# Mutating an antibody Fv against a DUF1330 protein

The target is a DUF1330 domain-containing protein from Pseudomonadota: MSDKVYVIANFEISNSEEFRNYEKGFFGILKKHGGEFITFDDTPEKIEGEELKGRVAMWTFNSKNEFDSWYNDEEYQKLSKDHRHPNSVMHNLSVIKSLG

The starting Fv, numbered sequentially along each of its heavy and light chains: VH: EVQLVESGPALVKPTQTLTLTCSFSGFSLSFIQLELSWIRQPPGKALEWLALIEEIFGKEYITYSSSLKTRLTISKDTSKSQVVLTMTNMDPVDTATYYCARVEFGSVSSDEAAELWGRGTLVTVSS VL: QPVLTQPPSASGTPGQRVTISCSGSSSIKGGDGVSWYQQVPGTAPKLLIYGSNKRPSGVPDRFSGSKSATSASLAISGLQSEDEADYYCAAWESDDGDAVVFGGGTKLTVL

A model of the two together, with the target as the first chain:
């Protein structure tokens, strides 16, 4: 019933000082599109299944449309290209529907 | 309402070490992001940046003024909602009003600015 | 160490437009954002402009900022007596040296 979506990311950071520039810009652009950060964990505990490698982070948007506006934002894409792509390996970036 | 309050001695003798505390309240201390700066202003003179402390994703980053870095130490106590600045070997030329300020990010790093300032605390260095 | 140069003083009469310049060859040329602060004597500075041309909530639109390759400018239109204050520019740099460089300040007198 809710339009809300959750975003889940699992990625390894290869150069933390350079990746910091992505981290610093992330929250302003997230807020611009109505996104809300939930949590992160750099050392998730494996219980079963395939091991998660590196950071797991979660955030939300009020709808898929706001996720799309955020992800396609030219400022976000530049931030990501300049600072995230060269300094990390993305294992999973997924959008998950809310049950409401 | 968000507040920053500087505290410390009003008078320091030459060669002594100054310790200043910035206490903050009225905003959630997020594990995700905190950025605070110390700035001083000698009487009748310009603003001078001293130090910046950032915490991003549980990792701390500290930058000091290049001209003063051997004399400055900044640290954060999250449990007390405080940032502490220490400045060694004080001299009469260090007499100034000392401010702490919260730095805010915009959508890019070039949007950084000191958004919220404390009222300042005057420190006089005299015999 | 980089220095941002501002005129030491500026003046205008109520209703006029006043412009305060901020120049620095390396700090501003590097593409860093410029912020502007107003300081009424005896008080702490207050943010007026960030990111060279953006106003925080609560700052009147008669305050505006701009930036070129080597300089930044604060403009105050519709000058009012309460605008009499000191004005500082600052550049937020991305290198590992100084994170912030302030200008020398401009004392604005409203005649």
């Amino acid at each position: 019933m809710s339009d809300k979506v959750y975003v889940i990311a699992n990625f390894e950071i290869s150069n933390s000082e350079e990746f910091r520039n992505y981290e610093k810009g992330f929250f302003g652009i997230l807020k611009k599109h109505g996104g809300e950060f939930i949590t992160f964990d750099d050392t998730p505990e494996k219980i079963e299944g395939e091991e998660l490698k590196g950071r797991v982070a979660m955030w939300t948007f009020n709808s898929k449309n706001e996720f799309d506006s955020w992800y396609n934002d030219e400022e976000y894409q530049k931030l990501s290209k300049d600072h995230r792509h060269p300094n990390s390996v993305m294992h999973n970036l997924s959008v998950i529907k809310s049950l409401g | 309402e968000v507040q920053l309050v500087e505290s410390g001695p009003a008078l320091v003798k030459p060669t002594q070490t100054l310790t200043l505390t910035c206490s903050f309240s009225g905003f959630s201390l997020s594990f995700i992001q905190l950025e605070l700066s110390w700035i001083r202003q000698p009487p009748g003179k310009a603003l001078e940046w001293l130090a910046l402390i950032e915490e991003i994703f549980g990792k701390e980053y500290i930058t000091y003024s290049s001209s003063l870095k051997t004399r400055l130490t900044i640290s954060k106590d999250t449990s007390k909602s405080q940032v502490v600045l220490t400045m060694t070997n004080m001299d009469p030329v260090d007499t100034a009003t000392y401010y702490c300020a919260r730095v805010e990010f915009g959508s890019v790093s070039s949007d950084e600015a000191a958004e919220l300032w404390g009222r300042g605390t005057l420190v006089t260095v005299s015999s | 160490q980089p220095v941002l140069t501002q005129p030491p003083s500026a003046s205008g009469t109520p209703g006029q437009r006043v412009t305060i310049s901020c120049s620095g060859s390396s700090s501003i040329k590097g593409g860093d954002g410029v912020s502007w602060y107003q300081q009424v004597p005896g008080t702490a500075p207050k943010l007026l402009i960030y990111g060279s041309n953006k106003r925080p909530s609560g700052v009147p639109d008669r305050f505006s900022g701009s930036k070129s390759a080597t300089s930044a400018s604060l403009a105050i239109s519709g000058l009012q007596s309460e605008d009499e204050a000191d004005y500082y520019c600052a550049a937020w740099e991305s290198d590992d040296g100084d994170a912030v460089v302030f200008g020398g300040g401009t004392k604005l007198t409203v005649l």

All structures and effects on binding here are computational predictions, not measurements.

## 1. Does predicted binding go up, down or stay flat with valine in place of heavy Ile32 and tyrosine in place of heavy Phe57?

Down, sharply. In the starting design, our first baseline, Ile32 rests on the target's Phe27 and Phe37. Phe57 shares that aromatic patch and also meets target Glu23, Phe40 and Arg55. The mutant has no reliable pose; a shorter side chain or an added hydroxyl may suit the patch poorly.

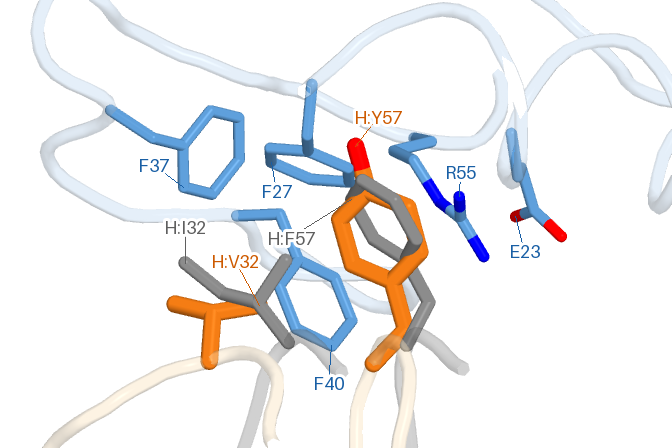
Heavy Val32 and Tyr57 near target Phe27, Phe37 and Phe40, with old side chains gray, new ones orange and target residues blue. The close-ups each come from a single predicted structure, whose polar contacts are dashed; the text goes by what most predictions agree on, which may be fewer bonds.

## 2. What is the computed effect of histidine in place of heavy Phe57 and asparagine in place of heavy Gly106?

Affinity decreases greatly, and the pose becomes uncertain. Histidine offers the aromatic patch a smaller, more polar ring, while asparagine adds bulk where glycine only grazed target Gly28. Either could be responsible.

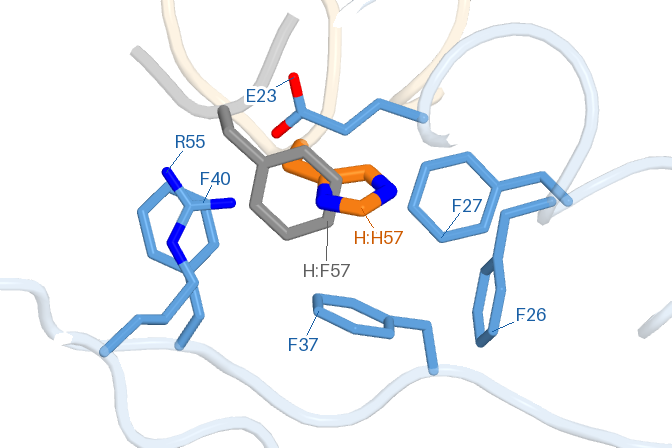
Histidine in place of heavy Phe57, with target Phe26, Phe27, Phe37 and Phe40.

## 3. Are valine in place of heavy Phe57 and proline in place of heavy Ser107 a predicted improvement?

No, a step backward. No dependable pose emerges. Valine is hydrophobic but lacks the ring's reach. Ser107 lay against target Ile29 and hydrogen-bonded to Glu75, and proline has no hydroxyl to offer.

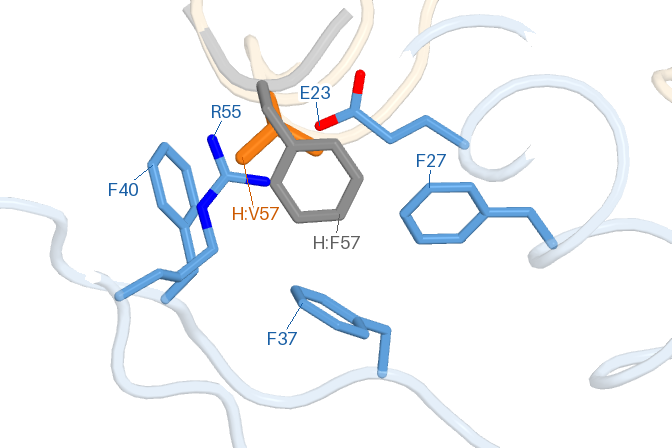
Valine in place of heavy Phe57, with target Phe27, Phe37 and Phe40.

## 4. What affinity change is expected from glutamate in place of heavy Phe57 and glutamine in place of heavy Lys59?

A large decrease, with no trustworthy placement. Glutamate would bring charge among the target's phenylalanines, probably at a cost that nearby Arg55 cannot offset. Glutamine may also disturb the hydrogen bond Lys59 made to target Ser16.

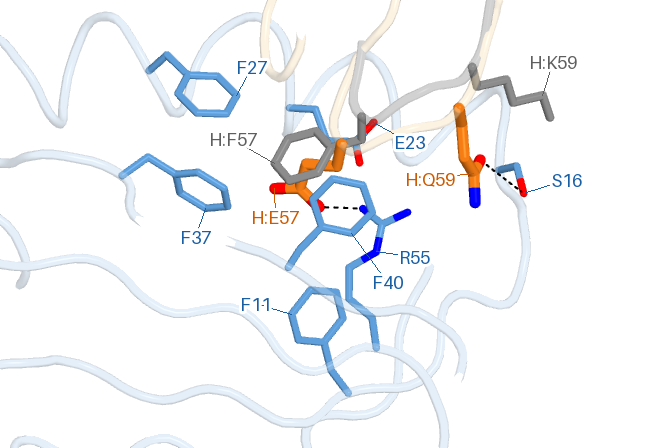
Heavy Glu57 and Gln59, with target Ser16, Phe27, Phe37 and Arg55.

## 5. How do tryptophan in place of heavy Phe57 and leucine in place of heavy Val108 alter the modelled interaction?

It is enhanced. Tryptophan keeps the old ring's partners, adds target Phe26 and Ala57, and hydrogen-bonds to the Glu23 backbone. Leucine reaches target Glu75, where valine had no lasting contact. Both could contribute, and both enter the baseline.

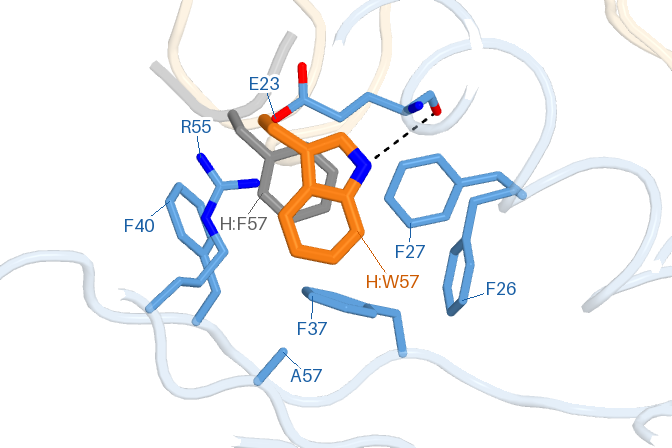
Tryptophan in place of heavy Phe57, with target Glu23, Phe26, Phe27 and Ala57.

## 6. Do proline in place of heavy Ile56 and alanine in place of heavy Ser107 leave predicted affinity intact?

No, it drops steeply, and the Fv cannot be placed with confidence. Ile56 leaned on the target's helical Glu23 and Lys24, and proline may bend the CDR-H2 loop away from them. Ser107 only skims the target in this baseline, though losing its hydroxyl could still matter.

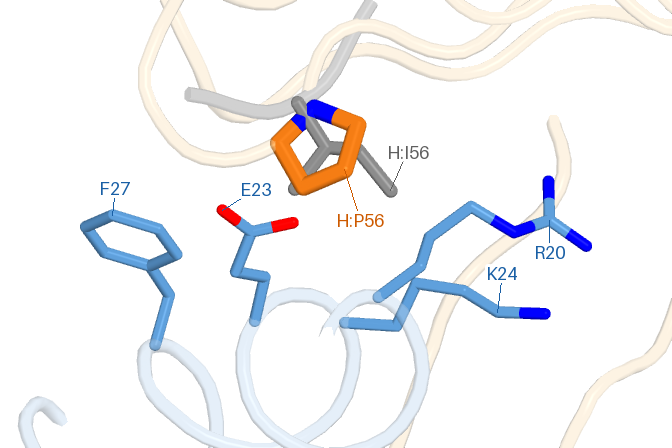
Proline in place of heavy Ile56, with target Arg20, Glu23, Lys24 and Phe27.

## 7. Which way does predicted binding move with leucine in place of heavy Ile32 and methionine in place of heavy Glu35?

It stays about flat. Leucine holds target Phe27 and Phe37 but misses Phe40, which isoleucine reaches in this baseline. Methionine, like glutamate, merely brushes target Lys24. Neither mutation is carried forward.

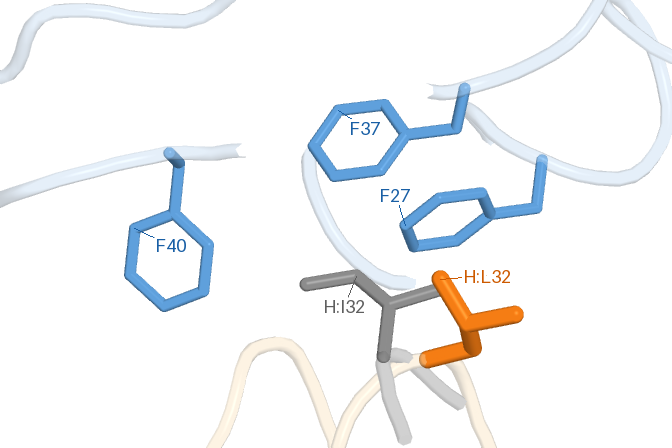
Leucine in place of heavy Ile32, with target Phe27, Phe37 and Phe40.

## 8. What is the computed effect of valine in place of heavy Gln33 and phenylalanine in place of heavy Trp57?

Affinity increases, making this the baseline. Valine takes over glutamine's contact with target Phe27, plausibly a better match for a nonpolar ring. Restoring Phe57 gives up tryptophan's extra contacts, so they appear dispensable.

Elsewhere, heavy Glu35 gains a salt bridge to target Lys24, heavy Ile56 meets target Arg20, and heavy Lys59 bonds to target Ser16. Heavy Ile32 loses target Phe40, and heavy Glu104 loses its salt bridge to target Lys31.

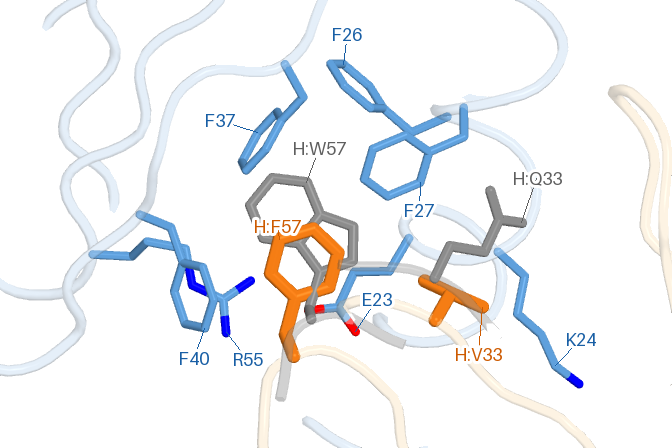
Heavy Val33 and Phe57, with target Glu23, Lys24, Phe27 and Phe37.

## 9. Do methionine in place of heavy Glu35 and tyrosine in place of heavy Phe105 improve on the baseline's predicted binding?

No, they are on par, and the baseline stands. Methionine trades the salt bridge to target Lys24 for packing against it. Tyrosine keeps the ring on Lys24 and adds target Gly25, while heavy Lys59 and Ser107 lose some packing. Gains and losses may cancel.

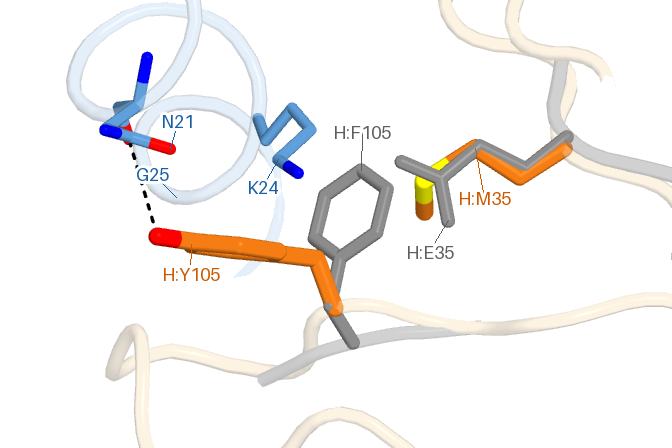
Heavy Met35 and Tyr105, with target Asn21, Lys24 and Gly25.

## 10. What affinity change is expected from leucine in place of heavy Ile32 and threonine in place of heavy Ser107?

An increase, and both join the baseline. This time leucine adds target Phe40 to Phe27 and Phe37. Threonine preserves serine's hydrogen bond to target Glu75 and contact with Ile29, and now packs against Gly28 rather than Glu75. Heavy Val33 and Phe105 also pick up target Lys24 and Asn21, respectively. A snugger fit seems likely, though neither mutation can claim it alone.

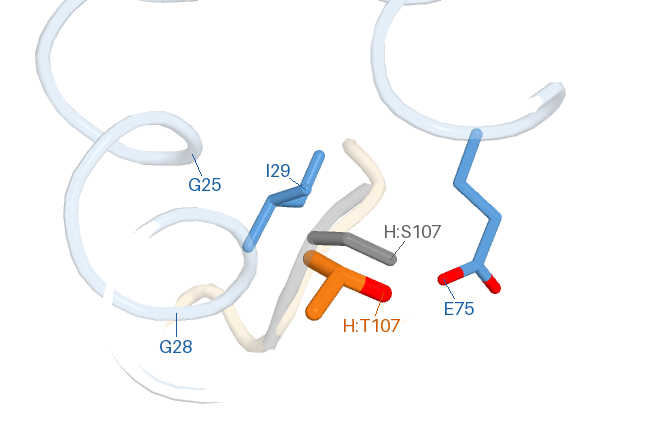
Threonine in place of heavy Ser107, with target Gly25, Gly28, Ile29 and Glu75.

## 11. How do tyrosine in place of heavy Ser110 and aspartate in place of heavy Glu115 change the modelled interaction?

They leave it essentially unaltered, and neither is kept. Neither original residue touched the target consistently. Tyrosine just grazes target Lys78 and aspartate stays clear, so these CDR-H3 positions seem peripheral.

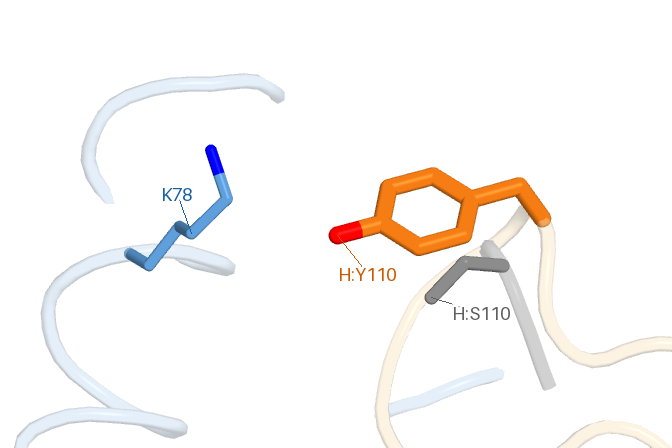
Tyrosine in place of heavy Ser110, with target Lys78.

## 12. Is predicted affinity preserved with asparagine in place of heavy Glu112 and alanine in place of light Gly33?

No, it falls heavily. Neutral asparagine loses glutamate's salt bridge to target Lys24, and heavy Glu35 and Phe105 shed packing along that helix. The missing charge is the likelier cause. Light position 33 has no stable target contact either way, but could act indirectly.

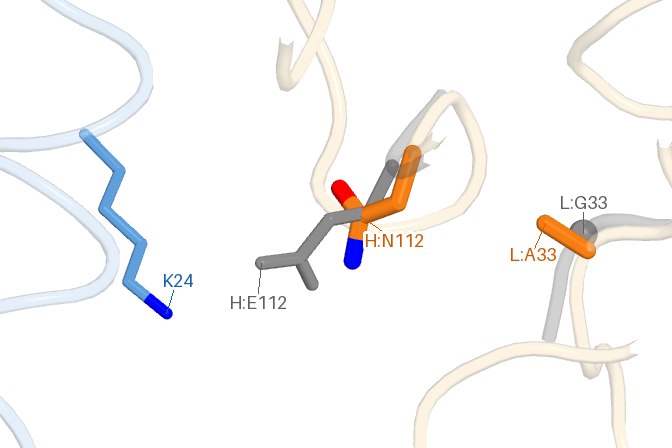
Heavy Asn112 and light Ala33, with target Lys24.

## 13. Is predicted binding up, down or flat with lysine in place of heavy Phe57 and tyrosine in place of heavy Phe105?

Far down, without a reliable pose. Tyr105 was tolerated in mutant 9, so suspicion falls on lysine, which would put positive charge on the aromatic patch beside target Arg55.

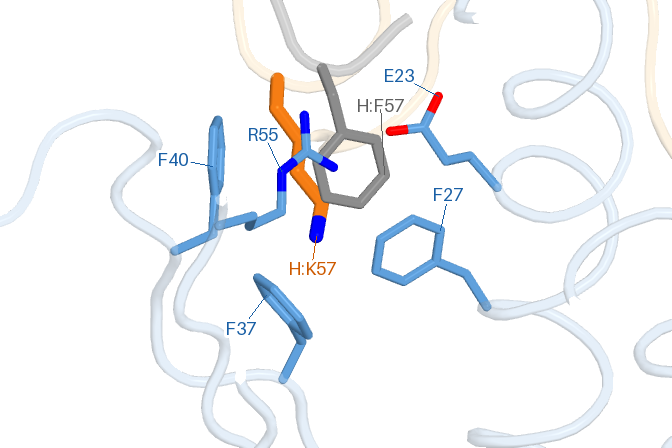
Lysine in place of heavy Phe57, with target Phe27, Phe37, Phe40 and Arg55.

## 14. What is the computed effect of aspartate in place of heavy Glu35 and tyrosine in place of heavy Gly106?

Affinity decreases markedly. The shorter acid still forms a salt bridge with target Lys24 but stops packing against it. Glycine skimmed target Lys24, Gly25 and Gly28, whereas tyrosine finds no steady partner.

Heavy Leu32, Val33 and Phe57 lose target Phe40, Phe27 and Arg55, respectively, despite gains that include a salt bridge from heavy Lys59 to target Asp42. The bulky ring may be shifting the Fv.

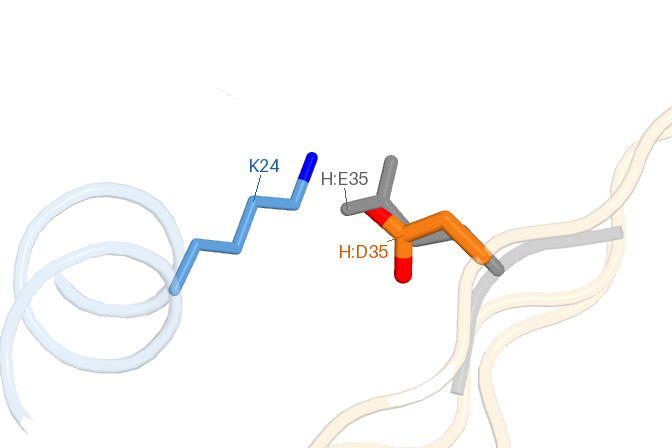
Aspartate in place of heavy Glu35, with target Lys24.

## 15. Are glutamine in place of heavy Tyr61 and valine in place of heavy Gly106 a predicted improvement?

No, a long step backward. Tyr61 lay against target Arg20 and hydrogen-bonded to the Ser16 backbone. Glutamine stays on Arg20 and bonds to it instead. Valine only brushes target Gly28, and heavy Val33, Glu35 and Phe105 lose packing on the helix. Losing either tyrosine's ring or glycine's flexibility could explain this.

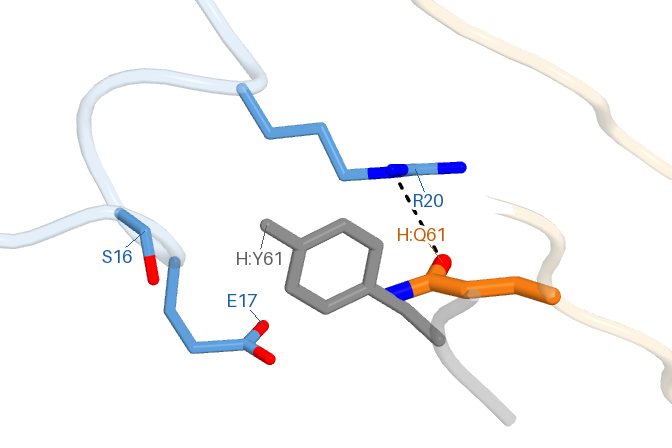
Glutamine in place of heavy Tyr61, with target Ser16, Glu17 and Arg20.

## 16. What affinity change is expected from tyrosine in place of heavy Phe57 and isoleucine in place of heavy Phe105?

A large decrease. Isoleucine retains target Lys24 but loses Asn21 and Gly25, which the flat ring covered. Tyrosine keeps all of Phe57's partners, so its contacts reveal no penalty, although a buried hydroxyl might be costly both here and in mutant 1.

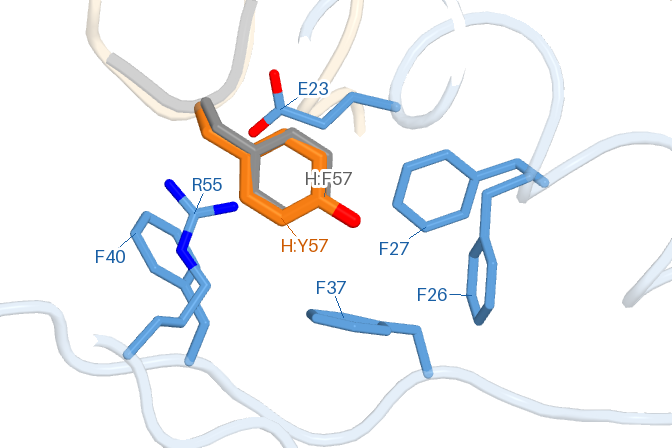
Tyrosine in place of heavy Phe57, with target Glu23, Phe27, Phe37 and Phe40.

## Which design comes out best, and what does this target want?

Mutant 10 is best, with far better predicted binding than the start and a moderately confident interface. It carries heavy Leu32, Val33, Thr107 and Leu108, with Phe57 restored.

Its sequence: VH: EVQLVESGPALVKPTQTLTLTCSFSGFSLSFLVLELSWIRQPPGKALEWLALIEEIFGKEYITYSSSLKTRLTISKDTSKSQVVLTMTNMDPVDTATYYCARVEFGTLSSDEAAELWGRGTLVTVSS VL: QPVLTQPPSASGTPGQRVTISCSGSSSIKGGDGVSWYQQVPGTAPKLLIYGSNKRPSGVPDRFSGSKSATSASLAISGLQSEDEADYYCAAWESDDGDAVVFGGGTKLTVL

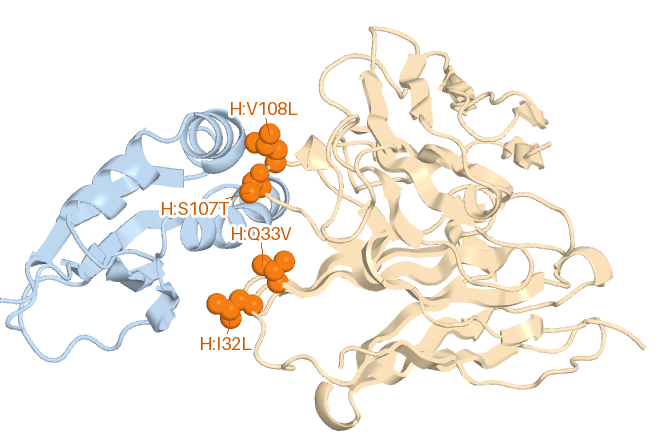
The final complex, with the target pale blue, the Fv pale orange and side chains that differ from the start as orange spheres.

The predictions favor nonpolar cover for the target's Phe27, Phe37 and Phe40: phenylalanine or tryptophan at heavy 57, supported by aliphatic residues at heavy 32 and 33. Around target Lys24 they favor acids, particularly heavy Glu112, alongside heavy Glu54, which also pairs with target Arg20 and was never varied. Heavy Glu35 appears more replaceable.

Along that helix, the favored designs keep heavy Ile56, Tyr61 and an aromatic ring at heavy 105. A small hydroxyl-bearing residue at heavy 107 suits target Ile29 and Glu75.

The predictions argue against charged, small or more polar replacements at heavy 57, proline at heavy 56 or 107, neutralizing heavy Glu112, and enlarging heavy Gly106. Because mutations always came in pairs, each of these preferences remains an inference.